# Antibody variants against the RRM domain of mouse RNA-binding protein 15

The target was an RRM domain of mouse RNA-binding protein 15: KTLKISELGSQLSDEAVEDGLFHEFKRFGDVSVKISHLSGSGSGDERVAFVNFRRPEDARAAKHARGRLVLYDRPLKIEAVYV

The starting binder was an antibody Fv: VH: QVQLQQSGPRLVRPSQTLSLTCAISGDSITSTDVSWSWIRQSPSRGLEWLGNTYYDEEWYNDYAVSVKSRITVNPDTSRNQFTLQLNSVTPEDTALYYCARKIYEADDGDKQYFDYWGQGTLVTVSS VL: QSALTQPASVSGSPGQSITISCTGTSSLIGDVELLNWYQQHPDKAPKVLLYEVSKRPSGVSSRFSGSKSGNTASLTISGLQAEDQADYHCSSPTPGRSTVFGGGTKLTVL

The two are predicted to dock like this:
């Protein structure tokens, strides 16, 4: 029930990413957002966010949404996470 | 060169619908990476974004919470224009109304600002 | 009232430097680099002056600069000129797919 969001850039803090993704995805259902930092110290590279839906059908609706999904008007790169 | 030309009545009575049109030249209303907005300006509230329309495989709208129950922004691809309809107006809707294009991701990455504006239409809501 | 607060007016003399402030929230200013400034001369539509806090579009004088600290953004105009007399508006996108403008600041050049 989780979508992975990547290519988040550097212009938004973790808090702004969490808040922005919550606002963007809450229209599909109950959701929580978690940020993960994939690399080490100051050379810092990728951040990813996980958008977890309580109901699997809401995650599917979000993944297949026909409109542009955005974070502060920036397009999202979205992948489904299989567990 | 992109130009936005506004038209519509300048006097509207309370409880009626305010309707304005924005005609686009030098660009297509279906252009990607832009959106088409209505913004109004009054002495008491300053600039106030009202809503938009934009095309991404289908037509979409976003509306400001303050007017969401009363506003519709519609594209017209055959005339390359978009309209504002604001229902049930009161004197508090008296303002200078602008249409504007918002760009997204221009040459230097994550630009997002209103780069072209219409000439403005002063609409008075009065008996 | 707006979520972005600007002083109603600021004045200065030719040649001086002035600063216009825009105070908001972490979601509008502190945690993002998306705040824009618009210049609006009388009877004209606004025109973008700065974007992403401090970046200048082509054709905008280097006399205009922007910065932020915490939840306050600042527009600084150095070498003030008569043509700088205008209204200045800050603006930011919101996480809710909308746009907020500050209340605007009228700059008078004395």
């Amino acid at each position: 029930k989780t979508l992975k969001i990547s290519e988040l850039g550097s212009q938004l803090s973790d808090e702004a990413v969490e808040d922005g993704l919550f606002h963007e995805f809450k229209r599909f259902g109950d959701v929580s957002v978690k940020i993960s930092h994939l690399s080490g110290s100051g050379s810092g590279d990728e951040r990813v966010a996980f958008v977890n839906f309580r109901r699997p059908e809401d995650a599917r609706a979000a993944k297949h949404a026909r409109g542009r999904l955005v974070l502060y008007d920036r397009p999202l790169k979205i992948e489904a996470v299989y567990v | 060169q992109v130009q936005l030309q506004q038209s519509g009545p300048r006097l509207v009575r309370p409880s009626q619908t305010l309707s304005l049109t924005c005609a686009i030249s030098g660009d297509s209303i279906t252009s990607t990476d832009v959106s088409w907005s209505w913004i109004r300006q009054s002495p008491s509230r300053g600039l106030e974004w009202l809503g938009n329309t934009y095309y991404d495989e289908e037509w979409y709208n976003d509306y400001a919470v303050s007017v969401k129950s009363r506003i519709t922004v519609n594209p017209d691809t055959s005339r390359n224009q978009f309209t504002l309809q604001l229902n049930s107006v009161t004197p508090e809707d008296t303002a200078l109304y602008y249409c504007a294009r918002k760009i997204y991701e221009a040459d230097d990455g994550d630009k997002q600002y209103f780069d072209y504006w219409g000439q403005g239409t002063l609409v008075t809501v009065s008996s | 009232q707006s979520a972005l607060t600007q002083p109603a007016s600021v004045s200065g003399s030719p040649g001086q430097s002035i600063t216009i402030s825009c105070t908001g929230t972490s979601s509008l200013i502190g945690d993002v680099e998306l705040l824009n400034w618009y210049q609006q001369h009388p009877d004209k539509a606004p025109k973008v002056l700065l974007y992403e806090v401090s970046k200048r579009p082509s054709g905008v004088s280097s006399r205009f600069s922007g910065s932020k600290s915490g939840n306050t953004a600042s527009l600084t105009i150095s070498g003030l000129q008569a043509e700088d007399q205008a209204d200045y508006h800050c603006s930011s996108p919101t996480p809710g797919r909308s746009t907020v403008f500050g209340g605007g600041t009228k700059l008078t050049v004395l």

The site consisted mostly of two target loops, Glu7 to Ser13 and Gly67 to Arg74, with Glu15 and Ala16 on an adjoining helix. Such loops offer backbone groups for hydrogen bonding as well as side chains. Numbering is sequential along each chain and follows no antibody convention.

All structures and binding outcomes described here were computed, and none was measured. Each step mutated the best design so far, called the parent, and was compared with it.

Step 1. Asparagine in place of light-chain Thr94, in CDR-L3, left predicted affinity about the same. Both side chains are small and polar, though asparagine lacks threonine's branch next to the backbone. Neither design could be placed reliably on the target, so no contacts could be compared, and the parent was kept.

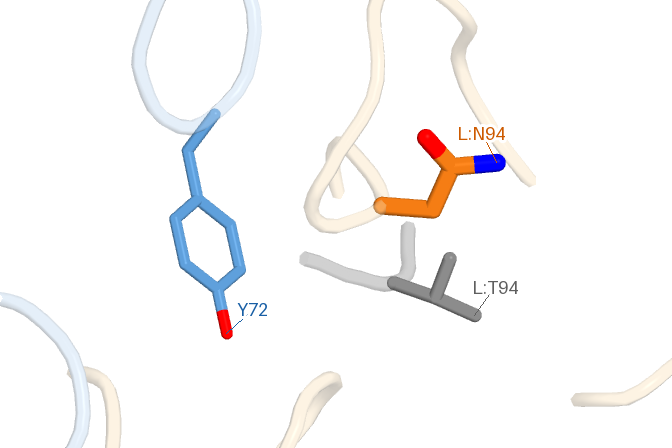
Asparagine (new side chain, orange) in place of light-chain Thr94 (old side chain, gray), with target Tyr72 in blue. In every panel, a dashed line is a polar contact in that particular model; only those that persist from model to model count as bonds in the text.

Step 2. Tyrosine in place of heavy-chain Asp56, in CDR-H2, made little difference to predicted binding. It traded a negative charge for an aromatic ring, but the antibody's position on the target remained uncertain. The mutation was not retained.

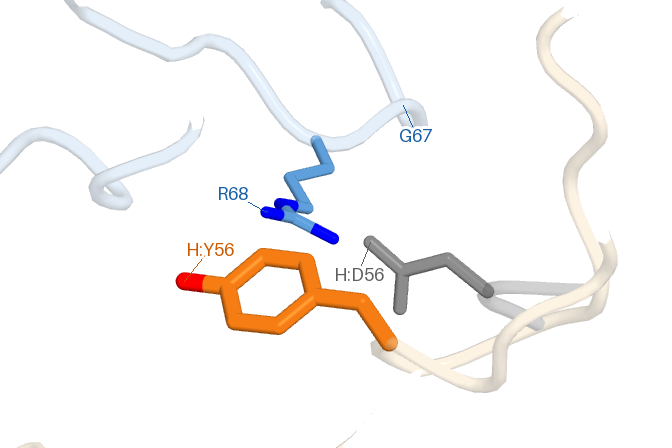
Tyrosine in place of heavy-chain Asp56, with target Gly67 and Arg68.

Step 3. Glutamate in place of both heavy-chain Tyr54 (CDR-H2) and light-chain Leu34 (CDR-L1) was disfavored by the calculation. Replacing good packing groups with charges that are costly to bury may have hurt, but there was no dependable structure to confirm this. Both mutations were dropped.

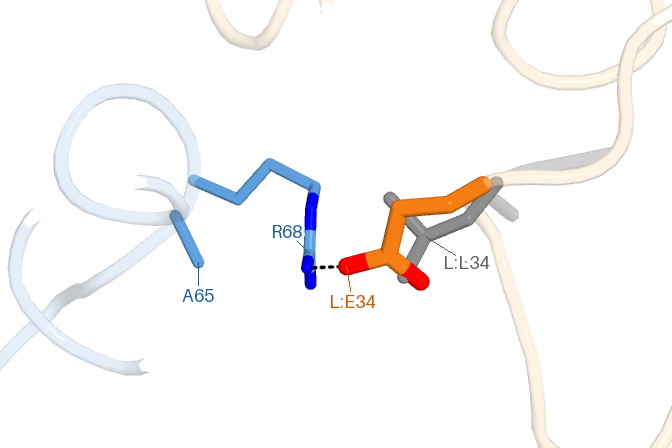
Glutamate in place of light-chain Leu34, with target Ala65 and Arg68 and the parent overlaid on the new pose.

Step 4. Tryptophan in place of heavy-chain Tyr54, with methionine in place of light-chain Val32 in CDR-L1, was predicted to impair binding. Each kept the general character of its position while adding bulk. With the binding geometry unresolved, the loss could not be traced to either, and the parent stood.

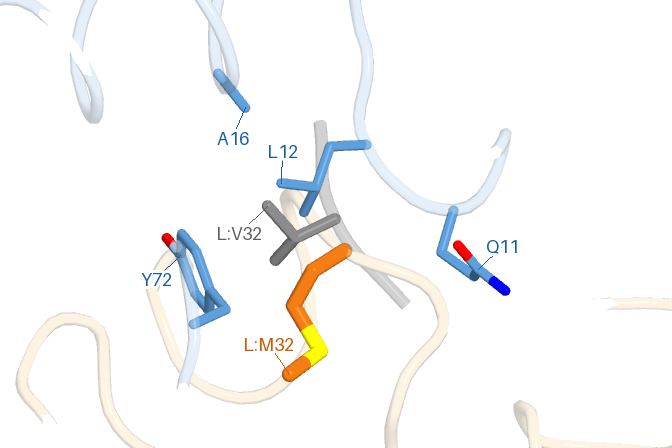
Methionine in place of light-chain Val32, with target Gln11, Leu12, Ala16 and Tyr72.

Step 5. Alanine in place of light-chain Leu34 and tyrosine in place of light-chain Arg97, in CDR-L3, gave a predicted loss and were discarded. As in step 3, a leucine had been removed from position 34, suggesting that it was useful. Neither step changed it alone, however, or produced a trustworthy complex.

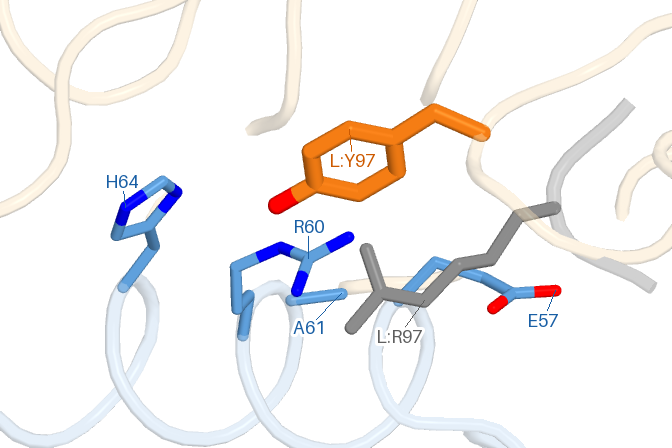
Tyrosine in place of light-chain Arg97, with target Glu57, Arg60, Ala61 and His64 and the parent overlaid on the new pose.

Step 6. Tyrosine in place of heavy-chain Gln112, in CDR-H3, was predicted to improve binding. The antibody now took up a well-defined position, with the new ring lying against target Asp73 and Arg74. A broad aromatic face can rest on the carbon-rich parts of charged side chains, which may have helped settle the complex. This variant became the parent.

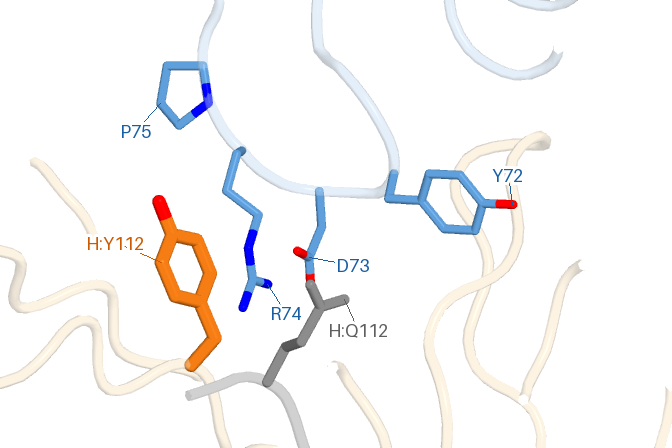
Tyrosine in place of heavy-chain Gln112, with target Tyr72, Asp73, Arg74 and Pro75.

Step 7. Methionine in place of light-chain Asp31, in CDR-L1, was predicted to be tolerated, without a gain. Its packing moved from target Ser13 to Glu15 and Ala16, and light-chain Pro95 lost contact with target His23. The hydrogen bonds from residue 31's backbone to target Ser13 survived, probably explaining why the side chain mattered little. The parent was kept.

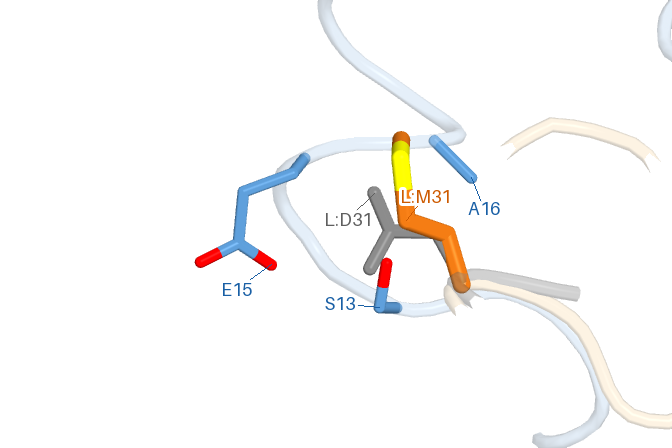
Methionine in place of light-chain Asp31, with target Ser13, Glu15 and Ala16.

Step 8. Aspartate in place of heavy-chain Glu105, in CDR-H3, was neutral in the calculation. The mutation shortened the side chain while preserving its charge, and neither residue made a lasting contact with the target in this comparison. Glutamate stayed.

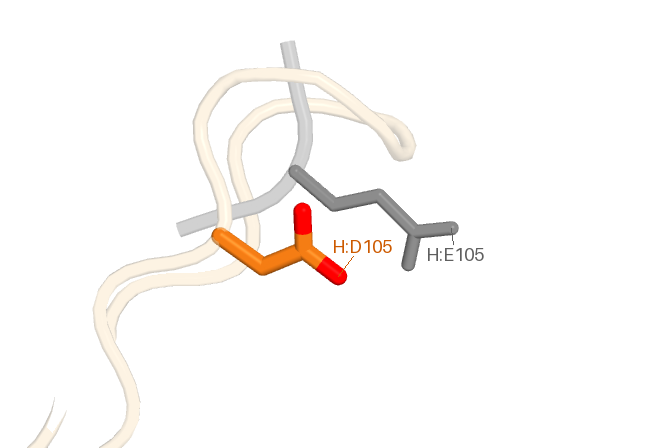
Aspartate in place of heavy-chain Glu105, with no target residue near enough to be drawn.

Step 9. With asparagine in place of light-chain Glu33, in CDR-L1, predicted affinity rose. Glutamate had packed against target Gln11 and shared a backbone-to-backbone hydrogen bond with it. Asparagine kept both interactions and added a hydrogen bond to the glutamine side chain. An amide can donate as well as accept hydrogen bonds, which plausibly made it the better partner. The mutation was carried forward.

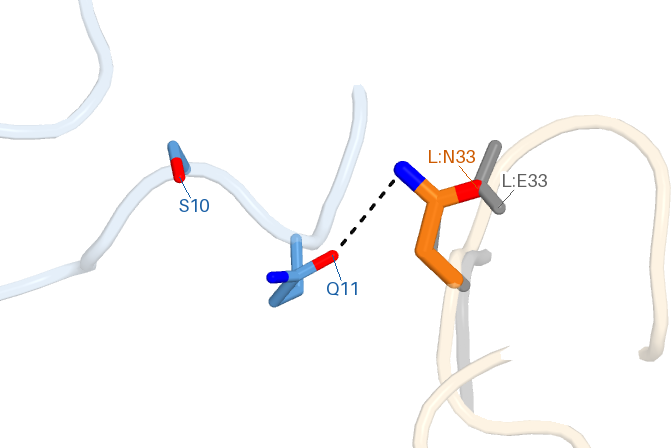
Asparagine in place of light-chain Glu33, with target Ser10 and Gln11.

Step 10. Glutamine in place of heavy-chain Tyr112, reversing step 6, together with threonine in place of light-chain Arg97, was favored by the calculation. Glutamine exchanged the ring's packing for a hydrogen bond to the backbone of target Tyr72. Threonine still lay against target Val70, but gave up arginine's salt bridge to target Glu24, its hydrogen bond to the target Arg68 backbone and its closeness to the like-charged target Arg27. The antibody also shifted: heavy-chain Tyr60 met target Arg68, heavy-chain Asp110 bonded to the target Ser10 backbone, and light-chain Glu52 lost a salt bridge to target Arg74. Relief of repulsion and the new seating may have outweighed the losses, though neither mutation could be credited alone. Both entered the parent.

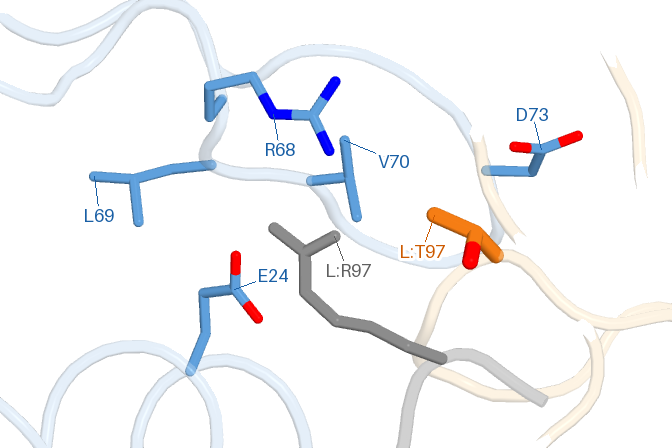
Threonine in place of light-chain Arg97, with target Glu24, Arg68, Leu69, Val70 and Asp73.

Step 11. Lysine in place of heavy-chain Asp107 and glycine in place of heavy-chain Asp108, both in CDR-H3, were predicted to be advantageous. Neither aspartate had engaged the target consistently. Lysine only grazed target Glu7 and Arg74, while glycine formed a backbone-to-backbone hydrogen bond with target Gly9. The backbone of heavy-chain Asp110 lost its bond to target Arg74. Glycine's flexibility may have let the loop approach, although the reduced negative charge could also have contributed. The pair was carried forward.

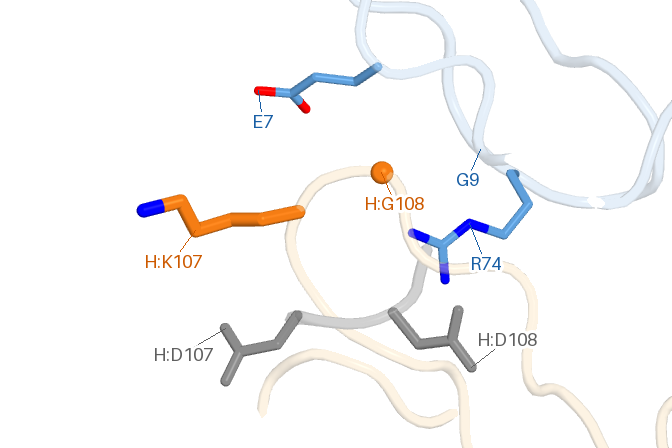
Lysine and glycine in place of heavy-chain Asp107 and Asp108, with target Glu7, Gly9 and Arg74 and the parent overlaid on the new pose.

Step 12. Alanine in place of light-chain Pro93 and aspartate in place of light-chain Thr94 brought a large predicted loss. In the parent, proline had packed against target Tyr72, and threonine had lightly brushed target Tyr72 and Asp73. The variant no longer had a reliable binding position. Losing proline's rigidity could have loosened CDR-L3, and the new acid could have repelled target Asp73. Neither mutation was kept.

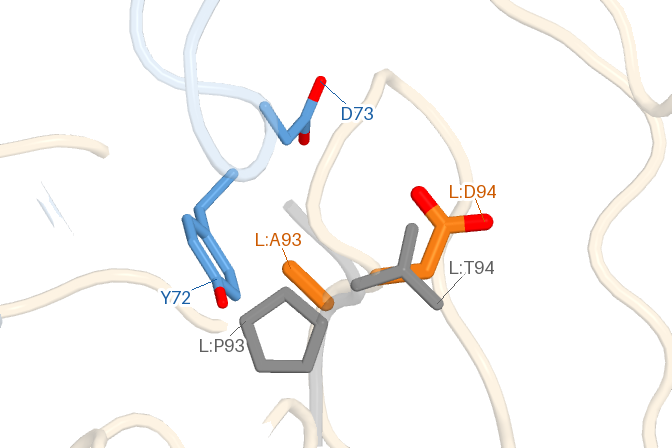
Alanine and aspartate in place of light-chain Pro93 and Thr94, with target Tyr72 and Asp73.

Step 13. Alanine in place of light-chain Thr97 left predicted binding essentially unchanged. Packing against target Val70 dwindled to slight contact with it and with target Asp73, while light-chain Asp31 came near the like-charged target Glu15. Threonine's packing therefore seemed to contribute little, hinting that it had not driven the predicted gain in step 10. The parent stood.

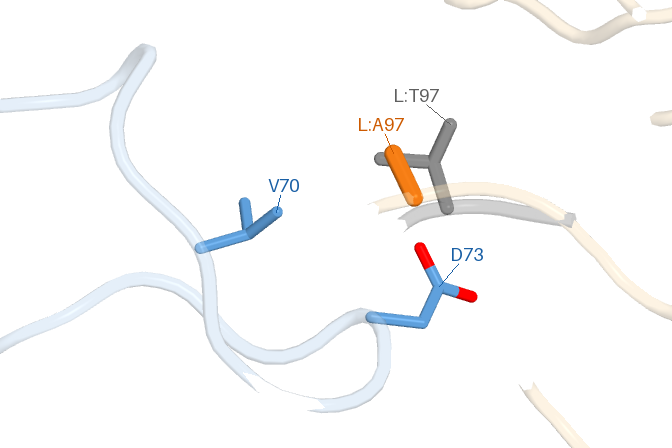
Alanine in place of light-chain Thr97, with target Val70 and Asp73.

Step 14. Phenylalanine in place of heavy-chain Tyr54, with methionine in place of heavy-chain Gly109 in CDR-H3, was predicted to be tolerated but no better. Phenylalanine made less contact with target Arg68, and heavy-chain Tyr60 left target Gly67. Methionine lost glycine's backbone bond to target Arg74 but nestled among target Leu8, Leu12, Leu71, Tyr72 and Arg74. That arginine gained a salt bridge with heavy-chain Asp33 and bonds to the backbone of heavy-chain Ala106 and Gly108. Gains and losses may have cancelled, but the contacts did not clearly explain the result. The pair was set aside.

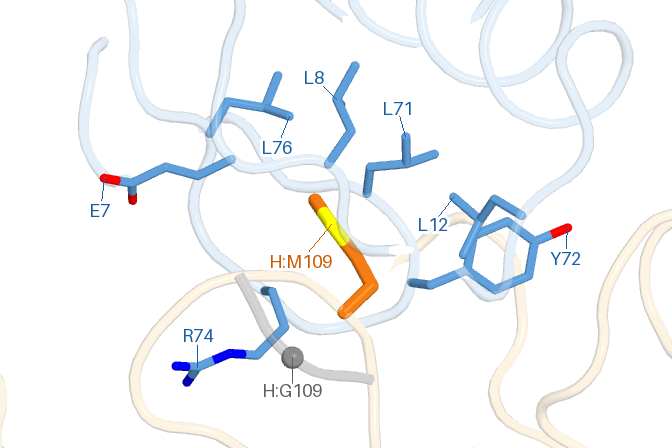
Methionine in place of heavy-chain Gly109, with target Leu8, Leu12, Leu71, Tyr72 and Arg74 and the parent overlaid on the new pose.

Step 15. With aspartate in place of heavy-chain Gly108 and serine in place of heavy-chain Gln112, predicted affinity fell sharply. The backbone pairing of position 108 with target Gly9 disappeared, and the shorter serine bonded to target Asp73 instead of the target Tyr72 backbone. Heavy-chain Tyr104 also lost its bond to target Asp73, and heavy-chain Asp110 its packing against target Gly9. Some new packing elsewhere apparently did not compensate. The result fitted a role for glycine in step 11 without isolating it, and the parent was kept.

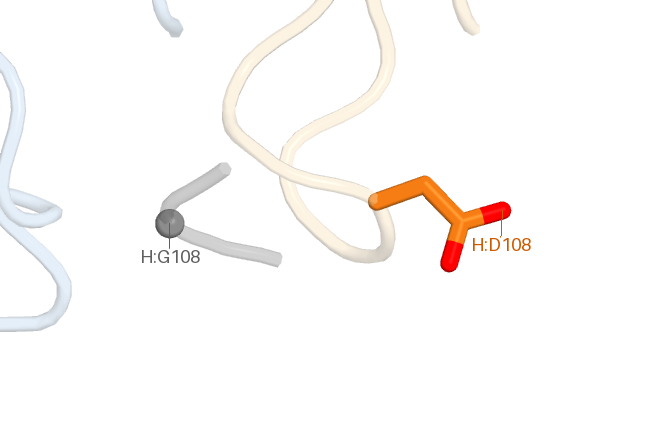
Aspartate in place of heavy-chain Gly108, with the parent overlaid on the new pose and no target residue near enough to be drawn.

Step 16. Serine in place of heavy-chain Asp110, in CDR-H3, produced no clear predicted change. Aspartate had lain along target Gly9 to Gln11 and bonded to the backbone of target Ser10 and Gln11. Serine kept only the packing against target Gln11, which gained a hydrogen bond from light-chain Glu52. That bond, or the lower cost of stripping water from an uncharged side chain, may have offset the losses. Aspartate was retained.

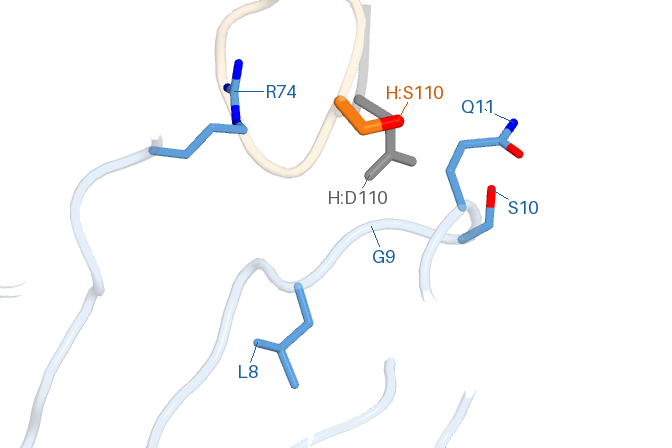
Serine in place of heavy-chain Asp110, with target Leu8, Gly9, Ser10, Gln11 and Arg74.

Step 17. Tryptophan in place of light-chain Ser27 (CDR-L1) and phenylalanine in place of light-chain Gly96 (CDR-L3) were predicted to be severely damaging. Position 27 kept its backbone bond to target Tyr72, whereas position 96 lost its backbone pairing with target Asp73 and lay against target His23. Hydrogen bonds from heavy-chain Tyr104 to target Asp73 and from heavy-chain Asp110 to target Gln11 also vanished. The loss of glycine seemed the likelier cause, although tryptophan's bulk could not be excluded. Both mutations were rejected.

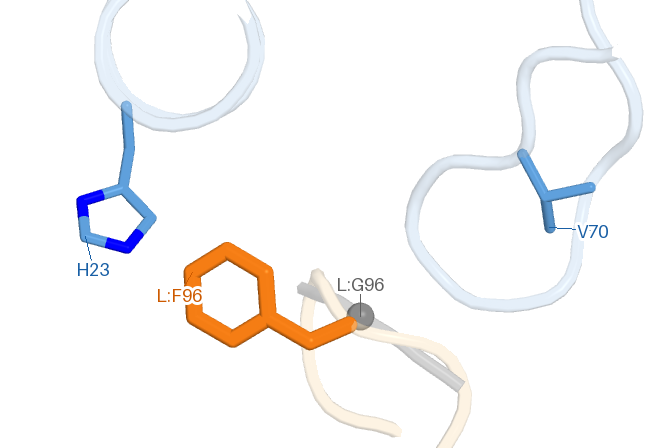
Phenylalanine in place of light-chain Gly96, with target His23 and Val70.

Step 18. Tyrosine in place of light-chain Thr94 was strongly disfavored by the calculation. Threonine had only skimmed target Tyr72 and Asp73, and tyrosine skimmed just the former. Farther away, heavy-chain Glu105 lost a backbone bond to target Arg74, heavy-chain Asp110 left target Gly9, and light-chain Asp31 approached target Glu15. Local contacts hardly explained so large an effect. The ring may have disturbed the seating of CDR-L3, since the smaller asparagine had been neutral in step 1, albeit in a different parent. Threonine stayed.

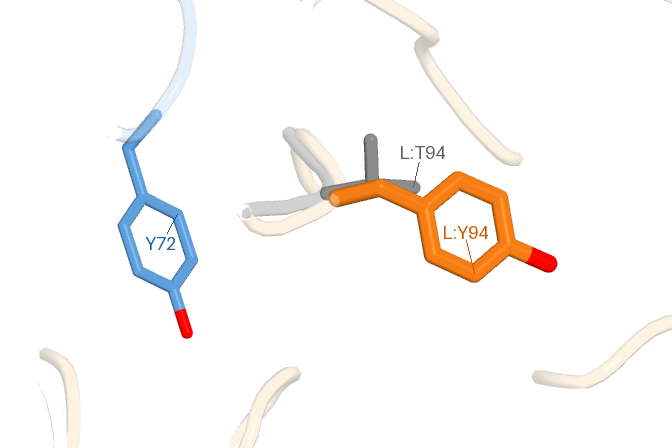
Tyrosine in place of light-chain Thr94, with target Tyr72.

The best design overall was the one from step 11: VH: QVQLQQSGPRLVRPSQTLSLTCAISGDSITSTDVSWSWIRQSPSRGLEWLGNTYYDEEWYNDYAVSVKSRITVNPDTSRNQFTLQLNSVTPEDTALYYCARKIYEAKGGDKQYFDYWGQGTLVTVSS VL: QSALTQPASVSGSPGQSITISCTGTSSLIGDVNLLNWYQQHPDKAPKVLLYEVSKRPSGVSSRFSGSKSGNTASLTISGLQAEDQADYHCSSPTPGTSTVFGGGTKLTVL

It differed from the start by heavy-chain Lys107 and Gly108 and light-chain Asn33 and Thr97. Its predicted binding was far better, and its interface was modelled with confidence.

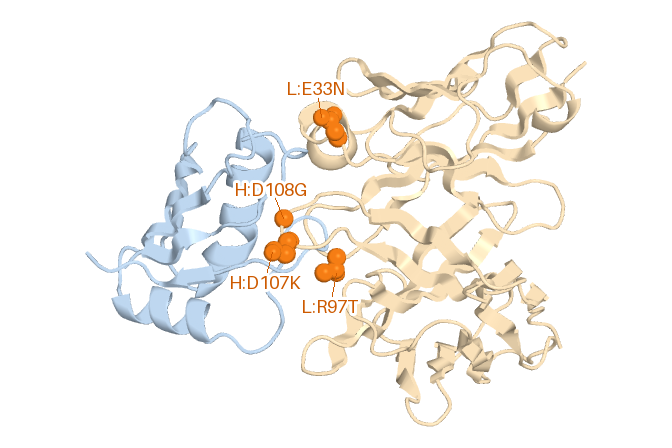
The whole final complex, with the target pale blue, the binder pale orange and the side chains that differ from the start as orange spheres.

Overall, the predictions favored a binder that hydrogen-bonded to the backbone of both target loops. Along the first, heavy-chain Gly108 paired with target Gly9, light-chain Asn33 with target Gln11, and light-chain Asp31 with target Ser13. Asparagine was preferred to glutamate at light-chain position 33. Glycine appeared preferable to aspartate at heavy-chain position 108, though it was never varied alone.

On the second loop, target Tyr72 was surrounded by nonpolar light-chain Val32, Leu34, Pro93 and Pro95, while heavy-chain Gln112 bonded to its backbone. Tyrosine at that heavy-chain position had been favored in the starting design, so the choice there may depend on context. Target Asp73 was met by the positive charge of heavy-chain Lys102, the hydroxyl of heavy-chain Tyr104 and the backbone of light-chain Gly96. A small, uncharged residue sufficed at light-chain position 97, and there was some latitude at light-chain position 31 and heavy-chain positions 105, 109 and 110.

The predictions argued most directly against a bulky ring at light-chain position 94. On the evidence of paired mutations, they also discouraged replacing light-chain Leu34, Pro93 or Gly96, or heavy-chain Gly108. They favored preserving close backbone pairing, and extra side-chain contact did not by itself ensure a predicted gain.